# Side-chain changes in a minibinder against Prochlorococcus shikimate kinase

The surface covered on Prochlorococcus shikimate kinase was a hydrophobic patch formed by helices, strands and loop residues, with a polar rim rich in lysine. The binder was a three-helix protein of 68 residues. All structures and binding effects described here were computed, and none was measured.

Target sequence: MEKSIIDKTNKIIKGRSIFLIGMMASGKSQTGPVLAKFLRYKYIDLDKLIEKIVKKTIIEMFHEDGEEKFRELETNCLKETIKIPSLVISTGGGVIAKPENWGILRQGIIIWIDTKQEIALERLQNDIDNRPLLQGKDLKELYSRIFQSRKNLYSQADLRVEVDNENVEEVAKKIIYQIHNKIIN

Starting binder: SNFEAAIIISFIYKNGMSREEKLEILEDFLEELEEKLEEAEDDDDEEEIEDAREQISLTRDTISRLRQ

Structure prediction before any mutation:
């Protein structure tokens, strides 16, 4: 990617952080580090940060402490990220469900990684041994129900980046071009 | 850059954790950072070496203050 487009994009962003939102298996955690590298930003995975702090996986937190406690930690951790400029932050798929989080997300540029359902399902199927809660379930039906419940919230993002067969680097470049061409300074 | 350490430290101070809980979290994070530094040194990755050293320094200083 041309350095001049990156420099122009950084002038548009003005040091604001970039929040990646979207469904599970949309590729936020793979795209985030690559996007950050292009922009000379640093990268955080919000879910991984939460897991480090509480010393549990998110699945363990849901089982042991409940979803409400997780959402509280998610909000508090999200608040801390906005104190540091120039971050790319990938978020969990449910971050958009709590209205308070939108007040935090809107302090940065919100990008919906809208990955085609069949691509996301292939990724989930290939990782099913590492996702015990998905075993024995109709992944397509489950994914579709979650997406329908969240679609309207994701659509409130500043940019929607549709992903089909693009690799991670191509998705990151697509994000940069869309910021450059569509975000009004 | 010490950005991740700074976030973790700010979080644990603001969320009512006990001294012992903070120490446990920070000591575990310090072990992770020391492993990252060793990997970065093996790879000769100067940016990662500097980042790890800055985070280790902040994390160790915080642990030291908590133990006083």
């Amino acid at each position: 990617m041309e350095k001049s487009i990156i420099d122009k994009t950084n002038k548009i962003i003005k040091g604001r952080s970039i929040f990646l939102i979207g469904m599970m298996a949309s590729g936020k955690s793979q795209t985030g580090p690559v996007l950050a590298k292009f922009l000379r930003y640093k990268y955080i995975d919000l879910d991984k940060l939460i897991e480090k702090i509480v010393k549990k996986t998110i699945i363990e937190m849901f089982h042991e402490d409940g979803e409400e406690k997780f959402r509280e930690l998610e909000t508090n951790c999200l608040k801390e990220t906005i104190k540091i400029p120039s971050l790319v932050i990938s978020t969990g798929g449910g971050v958009i469900a709590k209205p308070e989080n939108w007040g935090i997300l809107r302090q940065g540029i919100i990008i919906w990684i809208d990955t085609k359902q069949e691509i996301a399902l292939e990724r989930l199927q290939n990782d099913i041994d590492n996702r015990p809660l998905l075993q024995g379930k109709d992944l397509k039906e489950l994914y579709s129900r979650i997406f329908q419940s969240r679609k309207n919230l994701y659509s409130q993002a500043d940019l929607r980046v549709e992903v089909d067969n693009e690799n991670v680097e191509e998705v990151a470049k697509k994000i940069i071009y869309q910021i450059h061409n569509k975000i009004i300074n | 850059s010490n950005f991740e350490a700074a976030i973790i430290i700010s979080f644990i101070y603001k969320n009512g954790m006990s001294r012992e809980e903070k120490l446990e979290i920070l000591e575990d994070f310090l072990e992770e950072l020391e492993e990252k530094l060793e990997e970065a040194e093996d790879d000769d990755d100067e940016e990662e070496i500097e980042d790890a050293r800055e985070q280790i320094s902040l994390t160790r200083d915080t642990i030291s203050r908590l133990r006083q």

Binder helix 1 laid F3, I7, I8 and F11 across the patch, which included target I44, L49, I53, I84 and L87. Helix 2 faced target K52 and K55, and helix 3 offered acidic side chains to target K42. Each variant was built on and compared with the baseline, meaning the best design up to that point.

## F3I

Binder F3, in helix 1, rested against target K42, I44, I84 and L87. Isoleucine was predicted to be tolerated, with no advantage, so the baseline stayed. It reached the same residues, suggesting that an aromatic ring was not essential. Elsewhere, binder I7 picked up target I44 and L49, while binder K14 lost its salt bridge to target E80.

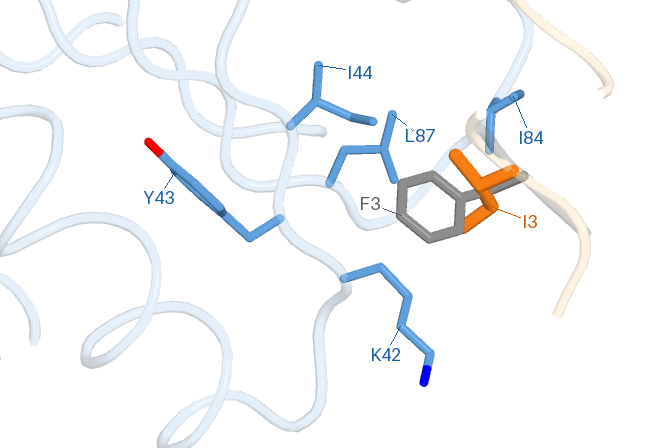
F3I beside target K42, Y43, I44, I84 and L87, with the old side chain gray, the new one orange and target residues blue. Here and below, any dashes link polar atoms that lie close in one sampled model; the text follows the consensus of the predictions, so the two can differ.

## E4R

In helix 1, binder E4 formed a salt bridge with target K52. Arginine brought a large predicted loss, and the binder could no longer be placed reliably. Putting a positive charge beside a lysine probably turned attraction into repulsion.

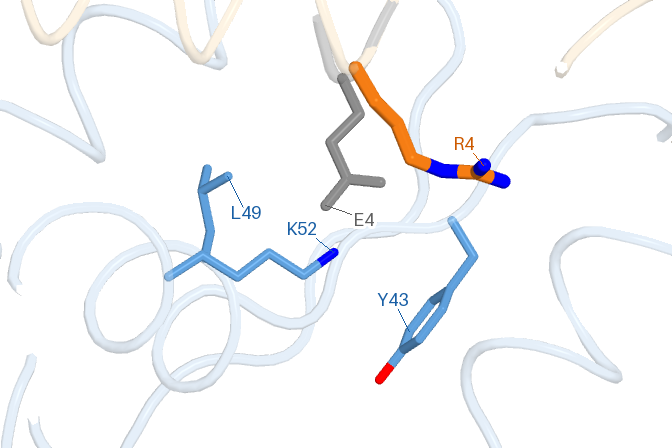
E4R overlaid on the baseline pose, with target Y43, L49 and K52.

## E4D + D51E

Binder E4 paired with target K52, and binder D51, in helix 3, with target K42. The predicted effect was strongly negative, leaving no dependable model of the complex. Both charges were preserved, so side-chain reach may have mattered, though neither change was isolated.

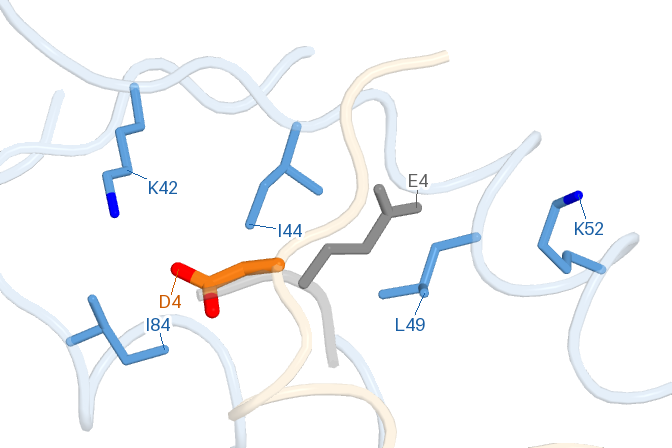
E4D with target K42, I44, L49, K52 and I84.

## I7Y

Binder I7, in helix 1, nestled against target T81 and I84. Tyrosine was predicted to be severely damaging. The binding arrangement became uncertain, but a plausible reading is that the large, polar-tipped ring suited this central site poorly.

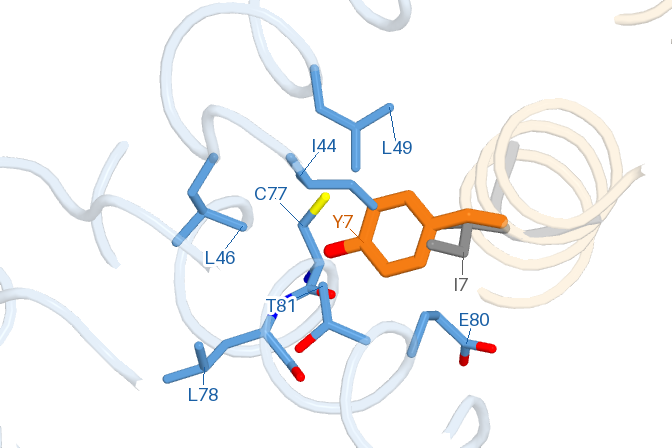
I7Y superimposed on the baseline pose, among target I44, L49, C77, E80 and T81.

## I8S

Next along helix 1, binder I8 contacted target L49 and I53. A large predicted loss followed the change to serine, and no trustworthy placement emerged. A small polar side chain would probably leave those two aliphatic residues poorly covered.

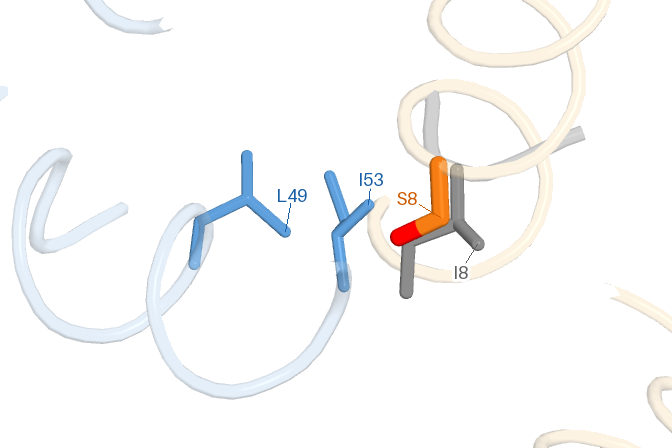
I8S facing target L49 and I53.

## S10K + D28Q

Binder S10, in helix 1, hydrogen-bonded to target E80, while binder D28, in helix 2, made a salt bridge with target K55. Together the changes had a strongly negative predicted effect, with the binder's position unresolved. Lysine might have been repelled by nearby target K83, and glutamine removed a complementary charge. Either could have contributed.

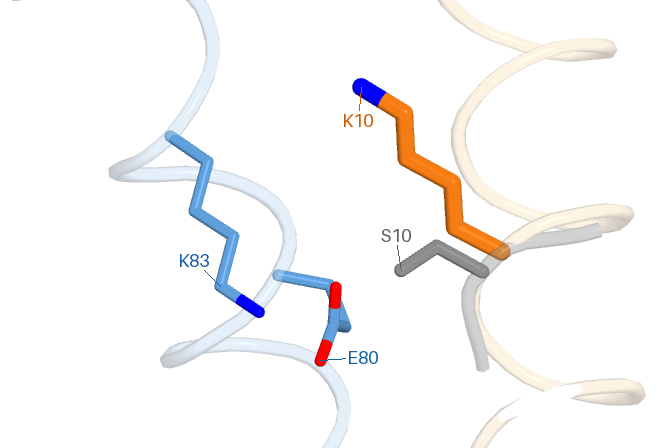
S10K near target E80 and K83.

## I25V

Binder I25, in helix 2, leaned on target I53. Valine gave a large predicted gain, and this variant became the baseline. V25 still touched I53, so the contacts did not explain the improvement. Possibly the loss of one carbon let the neighboring helices settle more comfortably.

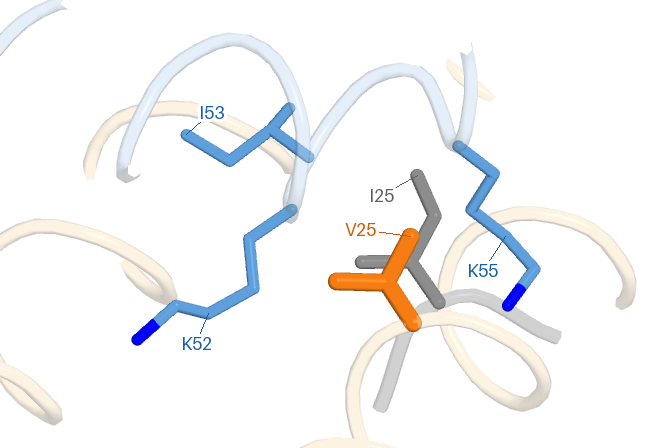
I25V with target K52, I53 and K55.

## K14E + N15W

Toward the end of helix 1, binder K14 paired with target E80 while lying near the like-charged target K83, and binder N15 hydrogen-bonded to target N76. The combination was predicted to be highly damaging.

E14 now put a negative charge beside target E80. W15 spread over target E72, L73 and N76 without the hydrogen bond, and binder I7 lost contact with E80. The added packing apparently could not make up for the disrupted polar interactions.

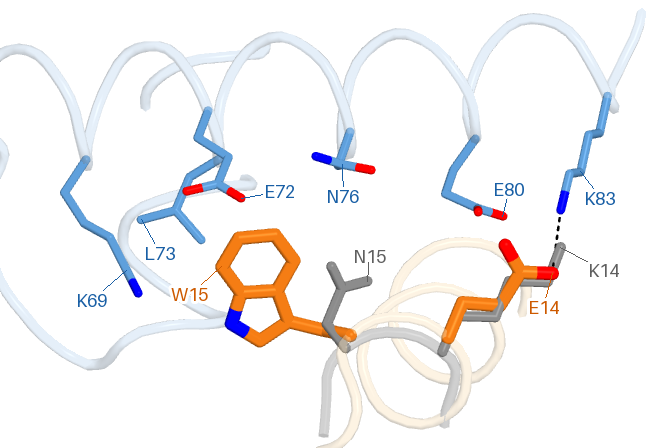
K14E + N15W with target E72, L73, N76, E80 and K83.

## F3W

In this baseline, binder F3 touched target K42, I44 and I84. The predicted effect of tryptophan was roughly neutral, and the change was not kept. W3 also reached target L87 and hydrogen-bonded to the backbone of target Y43, so extra contacts did not automatically mean a better design.

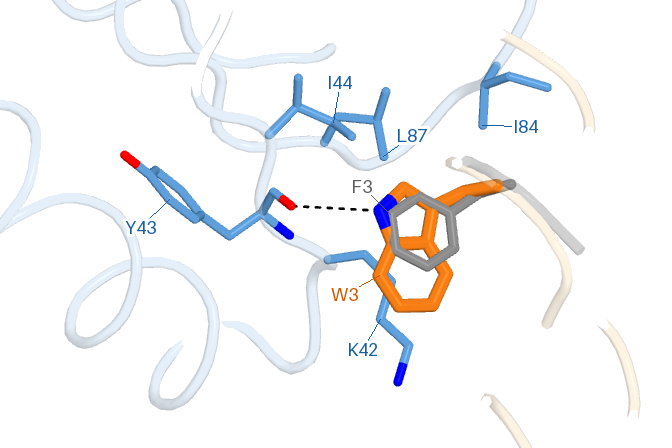
F3W beside target K42, Y43, I44, I84 and L87.

## M17V + D51E

Binder M17, in a loop, only grazed target I53, and binder D51 formed a salt bridge with target K42. The pair produced a large predicted loss. V17 had no consistent contact with the target, while E51 kept the bridge, which left the size of the loss poorly explained. D51E had now appeared in two damaging pairs, but never alone.

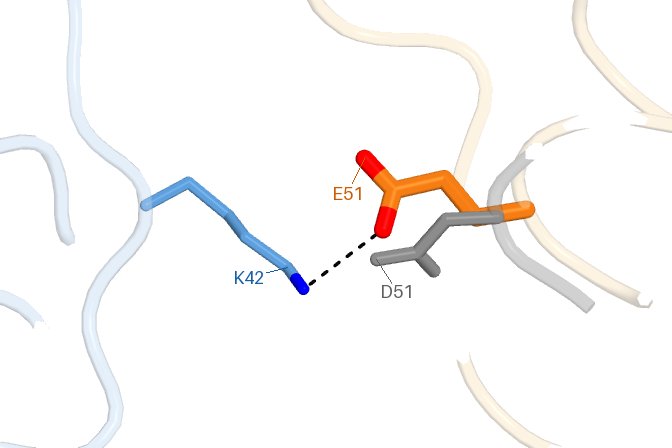
D51E opposite target K42.

## I12M + E24D

Binder I12, in helix 1, brushed target I53, and binder E24, in helix 2, lay against target K55. These changes were predicted to be advantageous, and both joined I25V in the baseline.

D24 added a salt bridge to its contact with target K55. M12 remained marginal, but binder M17 now packed against target I53. Better placement of the shorter acid, a shift in the loop, or both could account for the gain.

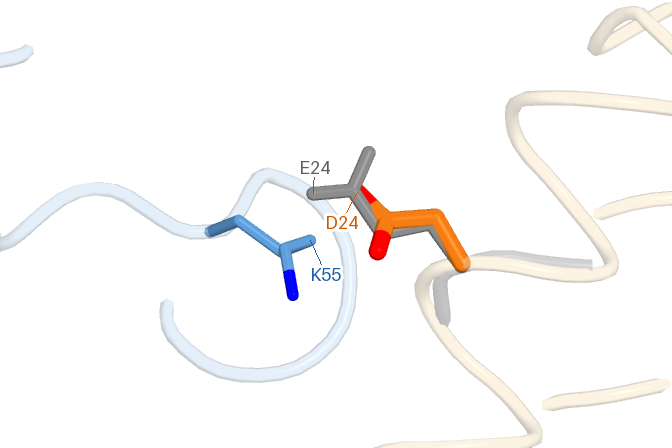
E24D next to target K55.

## I7K

Binder I7 was in contact with target E80, T81 and I84. With lysine, the predicted effect was strongly negative, and the complex had no convincing arrangement. Despite the nearby acid, burying a charge in this largely hydrophobic site was probably too costly.

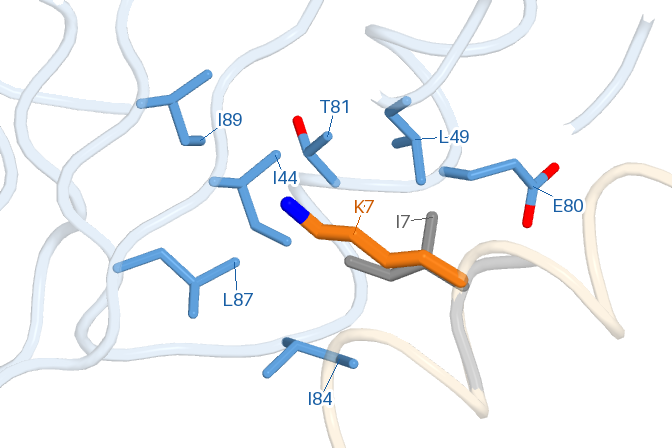
I7K overlaid on the baseline pose, with target I44, L49, E80, T81 and I84.

## E4Q + F29W

Binder E4 touched target L49 and paired with target K52, which binder F29, in helix 2, only skimmed. The outcome was a large predicted loss.

W29 packed against target K52, but Q4 lost the salt bridge and hardly reached either former partner. Binder I7 and M17 also lost their packing on target T81 and I53, respectively. These losses seemed to outweigh any relief from binder K36 no longer lying close to K52.

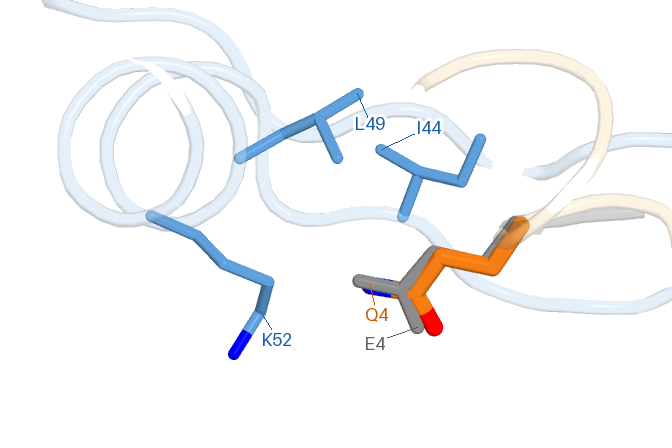
E4Q with target I44, L49 and K52.

## N15Q + D24S

Binder N15 hydrogen-bonded to target N76, and binder D24 had its salt bridge with target K55. The pair was predicted to be tolerated, leaving the baseline unchanged. Q15 kept the bond to N76, and S24 hydrogen-bonded to K55 through both side chain and backbone, which may have compensated for the missing charge.

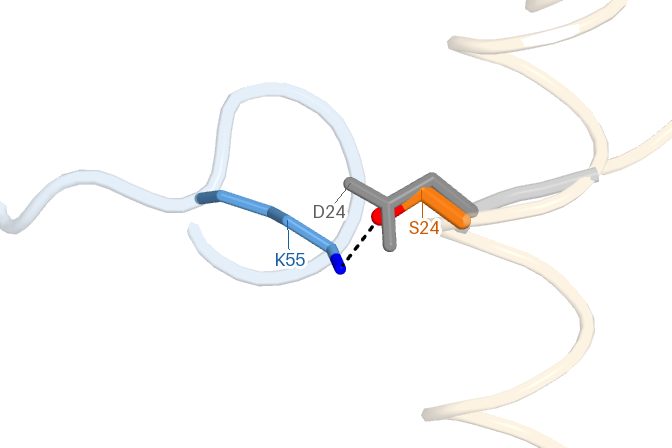
D24S alongside target K55.

## D28Q + D51Y

Binder D28 and D51 formed salt bridges with target K55 and K42, respectively. Replacing both was predicted to be very damaging. Q28 held a hydrogen bond to K55, while Y51 made only glancing contact with K42. Weaker charge complementarity with the lysine rim was a likely cause.

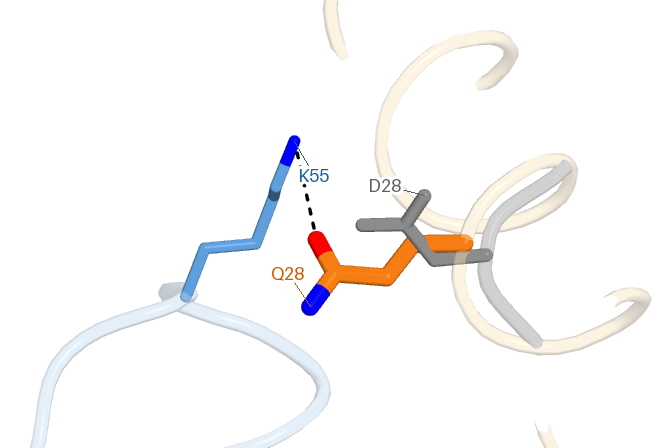
D28Q facing target K55.

## S10F + F11D

Binder S10 hydrogen-bonded to target E80 and K83, and binder F11 covered target I53, N76, C77 and E80. The predicted loss was large, with no reliable bound structure. Aspartate probably removed central packing and brought a negative charge near E80, while phenylalanine could not replace serine's hydrogen bonds. Their separate shares were unknown.

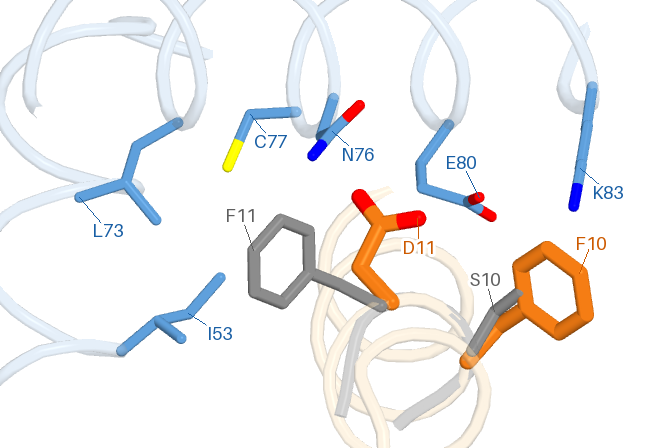
S10F + F11D superimposed on the baseline pose, with target I53, N76, C77, E80 and K83.

## F3W + F29Y

Binder F3 sat against target K42, I44, I84 and L87, and binder F29 lightly touched target K52. The predicted effect was positive, and both changes entered the baseline.

W3 retained that packing and hydrogen-bonded to the backbone of target Y43, a strand residue, as an indole NH can. Y29 stayed peripheral. Since F3W alone had been neutral on an earlier baseline, the gain might have depended on Y29, the combination or the intervening changes.

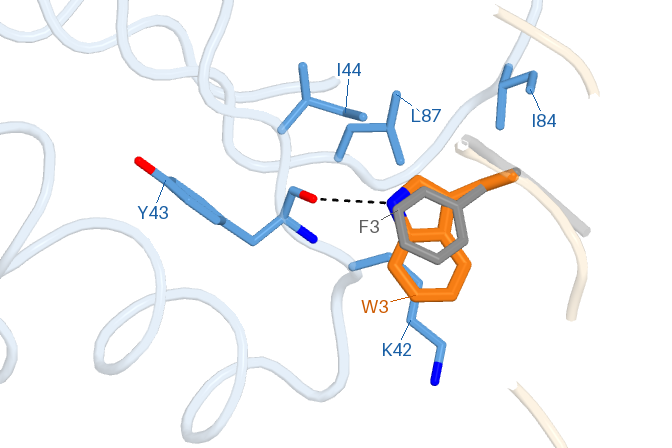
F3W among target K42, Y43, I44, I84 and L87.

## I7Y + S10R

Binder I7 contacted target I44, T81 and I84, and binder S10 hydrogen-bonded to target E80. This variant was predicted to be severely damaging.

Y7 added target L49 and E80 as neighbors and hydrogen-bonded to the backbone of target C77, while R10 formed a salt bridge with E80. However, binder W3 lost its bond to target Y43, and binder E4 and I8 lost their packing on target I44 and I53, respectively. The bulkier side chains may have displaced helix 1, consistent with the earlier result for I7Y alone.

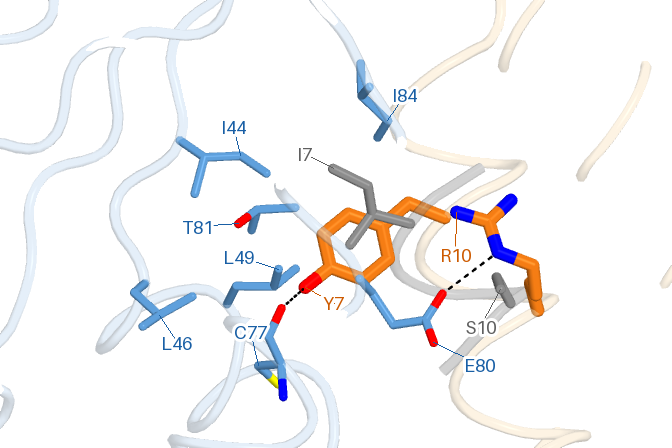
I7Y + S10R with target I44, L49, C77, E80, T81 and I84.

## The resulting design and what the predictions favored

The best design carried F3W + I12M + E24D + I25V + F29Y. It showed a large predicted gain over the start, with a confidently modelled interface.

Final binder: SNWEAAIIISFMYKNGMSREEKLDVLEDYLEELEEKLEEAEDDDDEEEIEDAREQISLTRDTISRLRQ

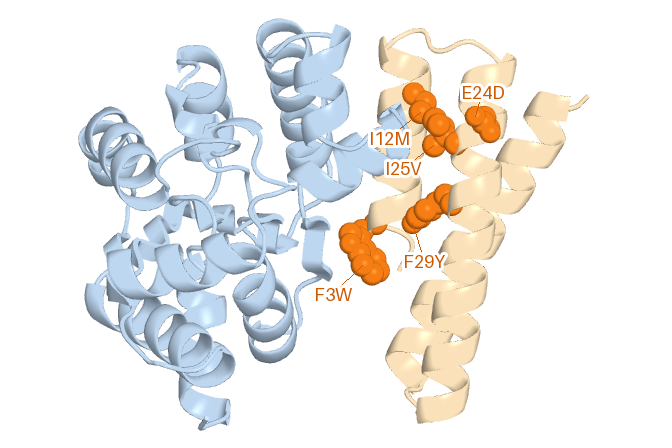
The whole final complex, with the target pale blue, the binder pale orange and side chains that differ from the start as orange spheres.

The predictions favored a hydrophobic face on binder helix 1, with isoleucine at positions 7 and 8 and phenylalanine at 11, although F11 was changed only in a pair. Position 3 accepted isoleucine, phenylalanine or tryptophan. On helix 2, valine was preferred to isoleucine at position 25, against target I53.

Around that core, the best designs kept binder E4 and E32 opposite target K52, binder D28 opposite target K55, and binder E47 and D51 opposite target K42, though E32 and E47 were never varied. Binder position 24 accommodated aspartate or serine. Serine at 10 and an amide at 15 supplied hydrogen bonds to target E80 and N76.

The changes to avoid, according to these predictions, were tyrosine or lysine at binder position 7, serine at 8 and a reversed charge at 4. Paired changes also argued for caution in enlarging S10, making positions 11 or 14 acidic, or altering the acids at 4, 28 and 51.